The binder covers a surface of a Bacteroidota DUF4240 domain-containing protein that runs from helices bearing hydrophobic and acidic side chains, across a proline-containing loop, to strands joined by an acidic turn.

Target: MKWYAVRRLVRDRFGKRPDLNAILYLIGINELGMIKDSFEKEEKEDLMHIAICRLFSQDGYFEYQGRDDEGWPHYTTIKPFPKSNLKEQEELIKKRVVQYFEDERLIGE

Starting antibody Fv: VH: QVQLQQPGSELVRPGASVKLSCKASGYSITGLTIHWVKQRPGQGLEWIGNIFPYLRSTNYNEKFKRKATLTVDTSSNTAYMELSSLTSEDSAVYFCTVLDFQYWGQGTSVTVSS VL: DVVMTQTPLSLPVSLGDQASISCRSSQSLLLSGGNTLLHWYLQKPGQSPKLLIYKVSNRASGVPDRFSGSGSGTDFTLKISRVEAEDLGVYFCSQTLRRPITFGGGTKLEIK

In silico complex, binder last:
């Protein structure tokens, strides 16, 4: 399963097996494109939110609006998610993470 | 279309707390940021804060950081705001809103009275 | 905090008149690529706010074309070309670029 390839790639680069939120944080950093030593707690939460917006923008749930003068990307919510349980939503997020890593050419295919 | 259901009114005593609900219909709130807004009679709108349910991440207006607590129950598709240490200044209509302030609940009128 | 200043506070009109409402932000609301996160709402008595215009000039679904928005940077205008009775109420501008999210103080559109 390609999800394990993503987790393996992240583990190999950062030394620990990541949970989903850690991967979302890393996606958020990639989208921000800014090099910083550390982020505050609120900034880390914003980065994970940016990751969710980026992952689901291809399905039309969120729309990218531009970057502010500090370089942070902004999204608006376009449509609500269909009702589903938390497990189904988590599996969909994982699928989008795999797609992101493929699109960024970080894993094969 | 998202519909947000709020109770119409709450009567509470000074010093008490109240927990206001905002139930979404037909769609999961997990991917929605839920905002809360206060409107005192004859006054403008004040943003209280928001919550993103998947991450349970919250942002508060500093003015309300010690007044309001935002939570969600994803199993009931309901967002909550608890207001603590109520005073007459807390008497207002409180709205929940989603999709970047596009869809609003009908508001809950909170009256703080002894 | 981004301060949103609306003028006038009260705008008496006759039905059929043009109305113009100003909103000024204390900071630019512009994003890269040209989007500007400035929005307009109408609130009728006893109701929740209803979105009229988003991102300066885009009418929300179901909003008549007599409503138009314009402006850039920090200076914005909502115009109503021919006021109808259903247009009466309080208009708010808002910005969603910076936390805290802030609203203008409102403009009451009312009959002379």
């Amino acid at each position: 399963m390609k999800w394990y390839a993503v987790r393996r790639l992240v583990r190999d680069r950062f030394g620990k097996r990541p949970d989903l939120n850690a991967i979302l944080y890393l996606i958020g950093i990639n989208e921000l494109g800014m090099i910083k030593d550390s982020f505050e707690k609120e900034e880390k939460e914003d980065l994970m939110h940016i990751a969710i917006c980026r992952l689901f923008s291809q399905d039309g749930y969120f729309e990218y609006q531009g970057r502010d003068d500090e370089g942070w990307p902004h999204y608006t919510t376009i449509k609500p998610f269909p009702k589903s349980n938390l497990k189904e939503q988590e599996e969909l997020i994982k699928k989008r993470v795999v797609q992101y890593f493929e699109d960024e050419r970080l894993i094969g295919e | 279309q998202v519909q947000l259901q709020q109770p119409g009114s709450e009567l509470v005593r000074p010093g008490a707390s109240v927990k206001l609900s905002c139930k979404a219909s037909g769609y999961s709130i997990t991917g929605l940021t839920i905002h809360w807004v206060k409107q005192r009679p004859g006054q403008g709108l004040e943003w209280i804060g928001n919550i993103f349910p998947y991450l349970r991440s919250t942002n508060y207006n500093e003015k309300f950081k010690r007044k309001a607590t935002l939570t969600v129950d994803t199993s009931s598709n309901t967002a909550y705001m608890e207001l603590s240490s109520l005073t007459s200044e807390d008497s207002a209509v409180y709205f929940c809103t989603v999709l970047d302030f596009q869809y609003w609940g009908q508001g809950t009128s909170v009256t703080v009275s002894s | 905090d981004v301060v949103m200043t609306q003028t006038p506070l009260s705008l008496p009109v006759s039905l059929g008149d043009q109305a113009s409402i100003s909103c000024r932000s204390s900071q630019s609301l512009l994003l890269s690529g040209g989007n500007t996160l400035l929005h307009w709402y109408l609130q009728k008595p006893g109701q929740s706010p209803k979105l009229l215009i988003y991102k300066v000039s885009n009418r929300a679904s179901g909003v008549p074309d007599r409503f138009s928005g314009s402006g850039s940077g920090t200076d914005f205008t909502l115009k109503i070309s021919r006021v109808e009775a259903e247009d009466l109420g309080v208009y708010f501008c808002s910005q969603t670029l910076r936390r805290p999210i802030t609203f203008g103080g409102g403009t009451k559109l009312e009959i002379k």

Numbering is sequential along each chain, and residues without a heavy-chain or light-chain label are the target's. All structures and outcomes here are computed, not measured.

The first mutant, heavy-chain D100->W/light-chain K55->T, greatly underperforms the starting design in silico. The CDR-H3 aspartate hydrogen-bonds to the T77 backbone and the CDR-L2 lysine to Q65. With both replaced, the model cannot place the antibody reliably, so the new contacts are unknown.

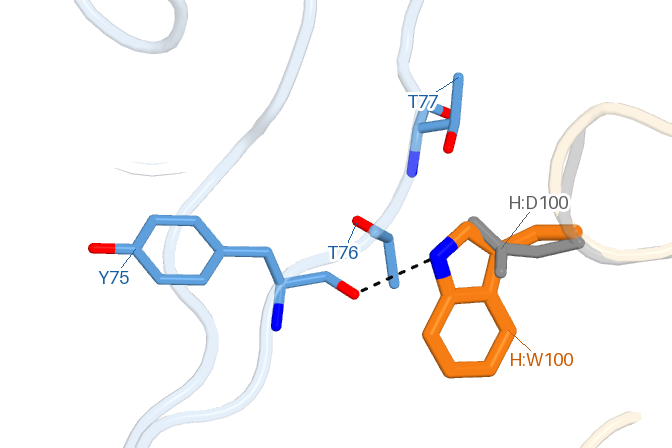
Heavy-chain D100->W beside Y75, T76 and T77, with the old side chain gray, the new one orange and target residues blue. Here and below, any dashes link polar atoms that lie close in one sampled model; some don't hold up in repeat predictions, and the text doesn't count them.

With heavy-chain Y27->F/light-chain N35->D, predicted binding is sharply reduced. Either aromatic ring rests on P80, but the CDR-L1 asparagine's hydrogen bonds to Q65 disappear. Aspartate lacks the amide's hydrogen-bond donor, which plausibly explains the loss.

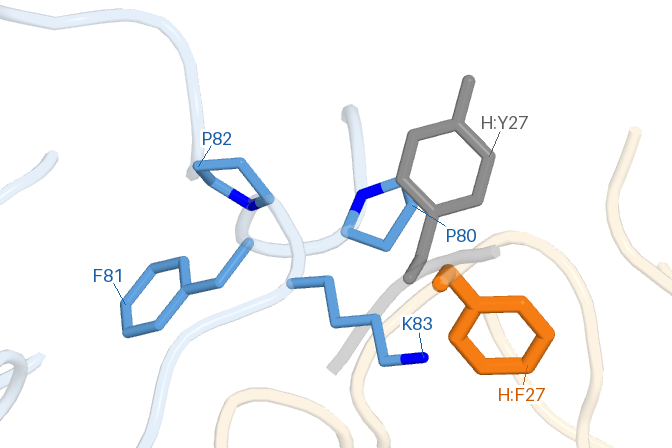
Heavy-chain Y27->F beside the target loop from P80 to K83.

Heavy-chain S57->D/light-chain R99->V is predicted to be strongly deleterious. The CDR-H2 serine lies against E45, and aspartate there brings negative charge close to E45 and D46. Valine meanwhile removes the CDR-L3 salt bridge to D46. Both edits appear ill suited to this acidic patch.

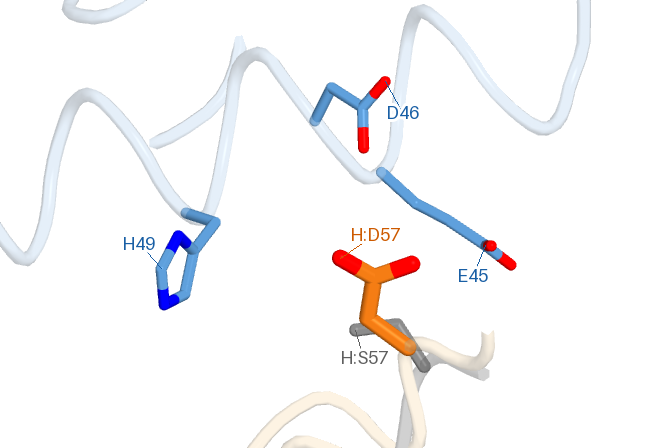
Heavy-chain S57->D near E45, D46 and H49.

The modelled interaction gets much weaker with heavy-chain G31->E/light-chain L31->I. Glutamate reaches the loop around F81, which glycine only grazes, while isoleucine keeps the leucine's contacts from Q65 to D68 but loses H74. The antibody also shifts, making the cause hard to assign.

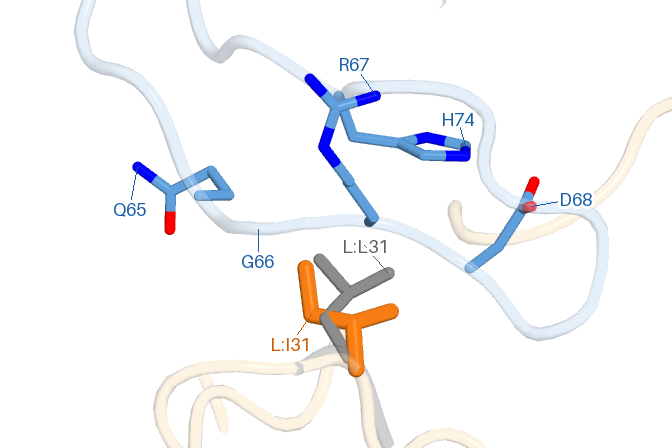
Light-chain L31->I with Q65 through D68 and H74.

Heavy-chain T30->I/heavy-chain L99->I outperforms the starting design in silico and becomes the current lead. In CDR-H1, a hydrogen bond to Q89 gives way to packing against L86 and Q89, a site that may prefer a nonpolar partner. The CDR-H3 isoleucine retains T77 and P80, and heavy-chain L55 gains I52. Neither edit can be credited alone.

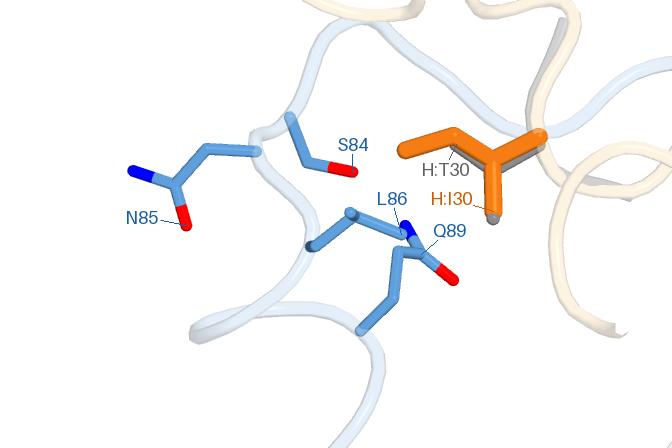
Heavy-chain T30->I beside S84, N85, L86 and Q89.

The mutant heavy-chain R56->Y/light-chain L31->S is far less likely to bind, by the model. The arginine only brushes L86, whereas the leucine covers Q65 through D68 and H74. Losing that cover is the likelier cause, though no dependable structure emerges to check this.

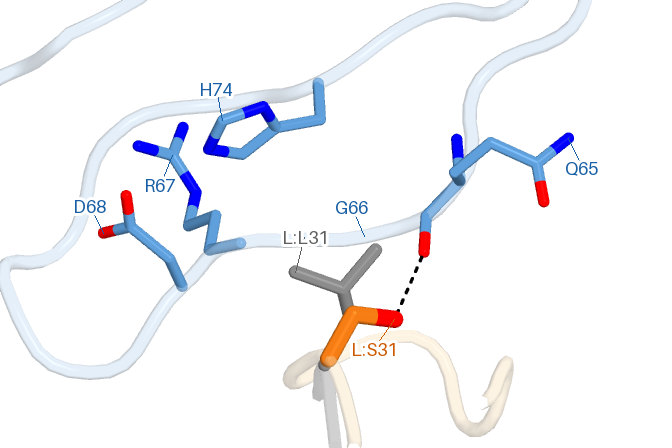
Light-chain L31->S with Q65 through D68 and H74.

For heavy-chain G31->A/light-chain R99->F, predicted binding is greatly reduced. Alanine adds a backbone hydrogen bond with F81, but phenylalanine cannot replace the arginine's salt bridge and hardly reaches D46. The lost charge pair may outweigh the gain.

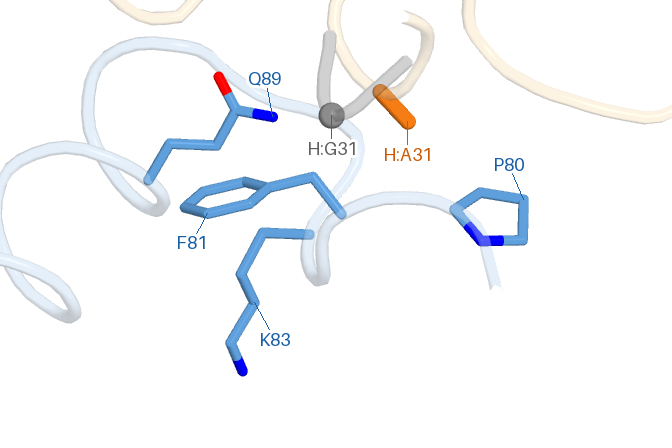
Heavy-chain G31->A near P80, F81, K83 and Q89, with the old binder laid onto the new pose.

Heavy-chain I99->E/light-chain R99->K underperforms the current lead by a wide margin in silico. Lysine preserves the D46 salt bridge, while glutamate keeps T77 but loses P80. A charge may be unwelcome at this packing site, or lysine may be an imperfect substitute for arginine.

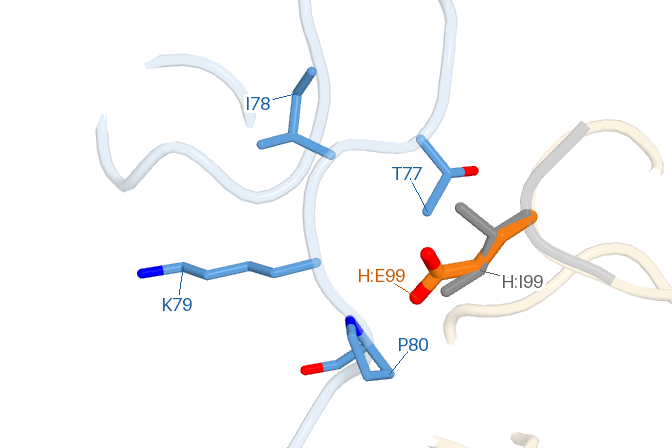
Heavy-chain I99->E alongside T77 through P80.

With heavy-chain I30->T/heavy-chain I99->H, the modelled interaction gets weaker. Threonine recovers its hydrogen bond to Q89 but gives up L86, and histidine bonds to the T77 and I78 backbone but leaves P80. Here polar contacts seem a poor exchange for nonpolar packing.

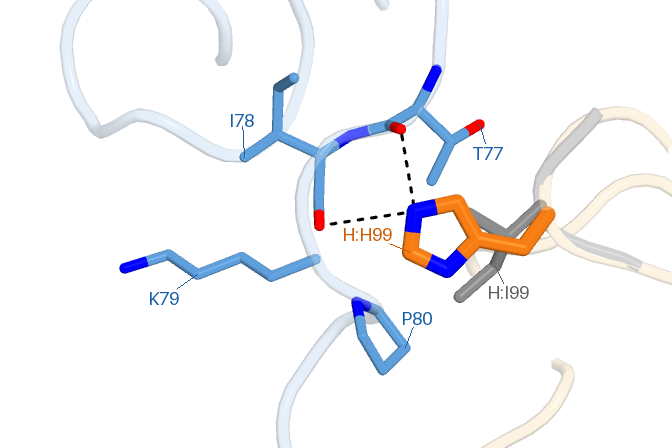
Heavy-chain I99->H alongside T77 through P80.

Heavy-chain G31->L/heavy-chain L32->D is predicted to be beneficial, and both CDR-H1 edits join the current lead. Where glycine offers almost nothing, leucine reaches I52, F56, F81 and Q89, apparently filling a largely hydrophobic pocket. Next door, aspartate trades packing on P80 for a hydrogen bond to T77, and heavy-chain D100 and heavy-chain Q102 gain bonds to T77 too. Either edit, or both, could be responsible.

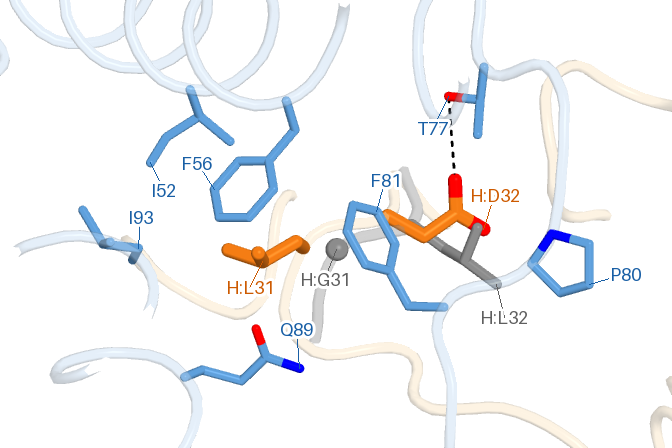
Heavy-chain G31->L/heavy-chain L32->D among I52, F56, T77, P80, F81 and Q89.

Predicted binding is essentially unchanged by heavy-chain I30->Y/heavy-chain I99->H, so the current lead stays. Tyrosine keeps L86 and Q89 and adds a hydrogen bond to E90, while histidine now retains P80 as well as T77. Preserved packing may be why histidine is tolerated this time.

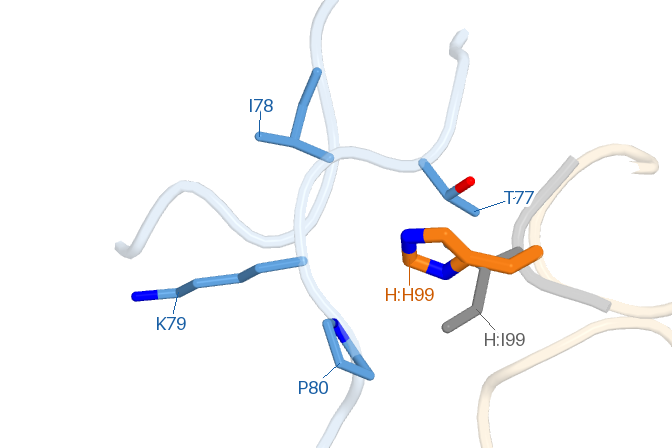
Heavy-chain I99->H with T77, I78, K79 and P80.

Heavy-chain S28->K/light-chain L31->S makes the modelled interaction much weaker. The CDR-H1 lysine still touches K83 but loses the backbone hydrogen bond with F81. The new light-chain serine bonds to the Q65 backbone and touches G66, yet surrenders R67, D68 and H74, again suggesting that leucine's bulk matters.

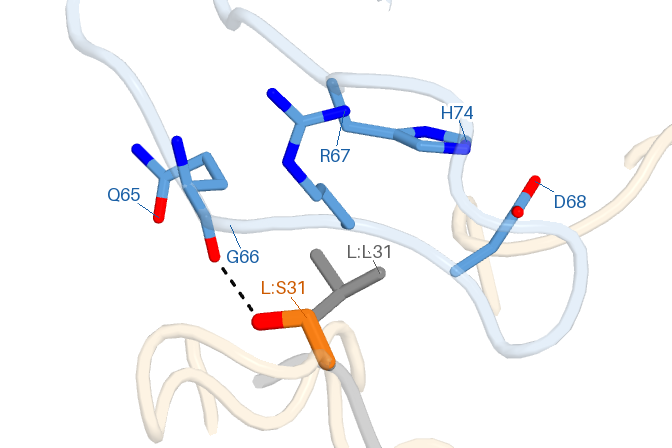
Light-chain L31->S beside Q65, G66, R67, D68 and H74.

Heavy-chain T33->I/light-chain L97->I is predicted to be neutral and is not kept. The heavy-chain isoleucine settles against H49, which threonine scarcely reaches, while the CDR-L3 contact moves from H74 to D68. Gains and losses across the interface may cancel.

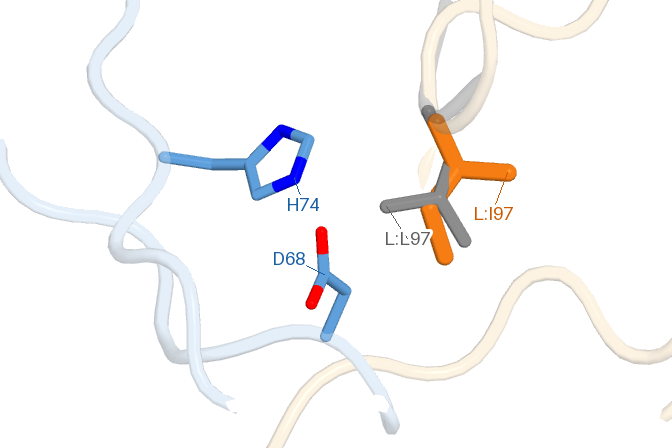
Light-chain L97->I near D68 and H74.

The mutant heavy-chain Y27->F/heavy-chain Y54->A is about as likely to bind as the current lead, by the model, and is set aside. Phenylalanine keeps P80. Alanine abandons the CDR-H2 tyrosine's packing on L86 and I93, and the contacts do not clearly explain why this costs so little. Tolerance of phenylalanine here points to light-chain N35->D as the earlier liability.

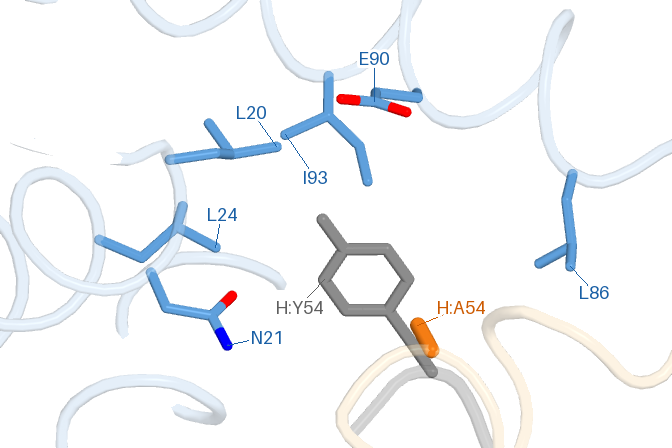
Heavy-chain Y54->A near N21, L24, L86, E90 and I93.

Heavy-chain Y27->E/light-chain L97->E leaves predicted binding about unchanged, and neither edit is carried forward. The heavy-chain glutamate lies against P80 as tyrosine does, and the light-chain one replaces packing on H74 with a backbone hydrogen bond. Both positions appear permissive.

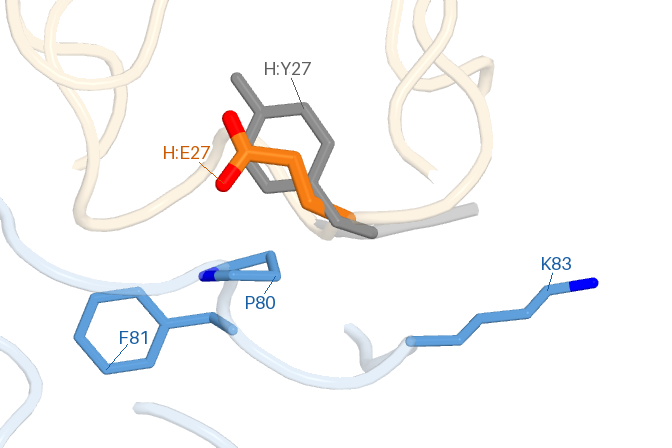
Heavy-chain Y27->E beside P80, F81 and K83.

The best design overall carries heavy-chain T30->I/G31->L/L32->D/L99->I with the original light chain. It far outperforms the start in silico, and its interface is confidently predicted.

Final design: VH: QVQLQQPGSELVRPGASVKLSCKASGYSIILDTIHWVKQRPGQGLEWIGNIFPYLRSTNYNEKFKRKATLTVDTSSNTAYMELSSLTSEDSAVYFCTVIDFQYWGQGTSVTVSS VL: DVVMTQTPLSLPVSLGDQASISCRSSQSLLLSGGNTLLHWYLQKPGQSPKLLIYKVSNRASGVPDRFSGSGSGTDFTLKISRVEAEDLGVYFCSQTLRRPITFGGGTKLEIK

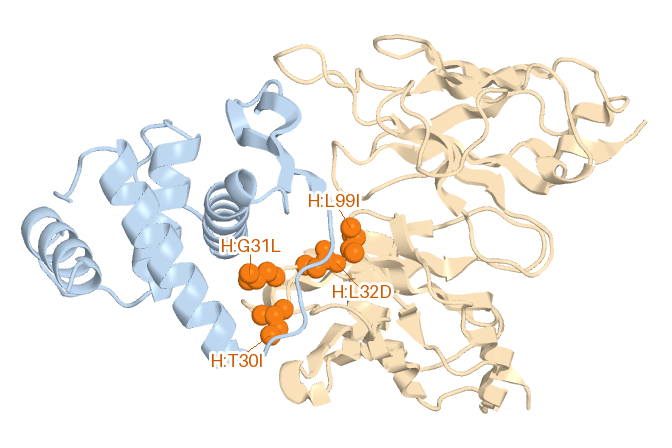
The final complex, with the target pale blue, the binder pale orange and side chains that differ from the start as orange spheres.

The predictions, all drawn from paired edits, favor nonpolar bulk at heavy-chain position 30 against L86, leucine at heavy-chain 31 among I52, F56 and F81, and a residue at heavy-chain 99 that packs against both T77 and P80. Along the strands they favor hydrogen-bonding partners, with heavy-chain D32 and heavy-chain D100 facing T77 and light-chain N35 and light-chain K55 facing Q65, plus the broad cover of light-chain L31. The acidic patches are met by arginines: light-chain R99 at D46 and the untested light-chain R98 at D69 and E70.

Heavy-chain positions 27 and 54 and light-chain position 97 appear to allow variety. The predictions argue against placing an acid beside E45 and D46 or at heavy-chain 99, replacing light-chain L31 or light-chain R99, and giving up the hydrogen bonds to Q65.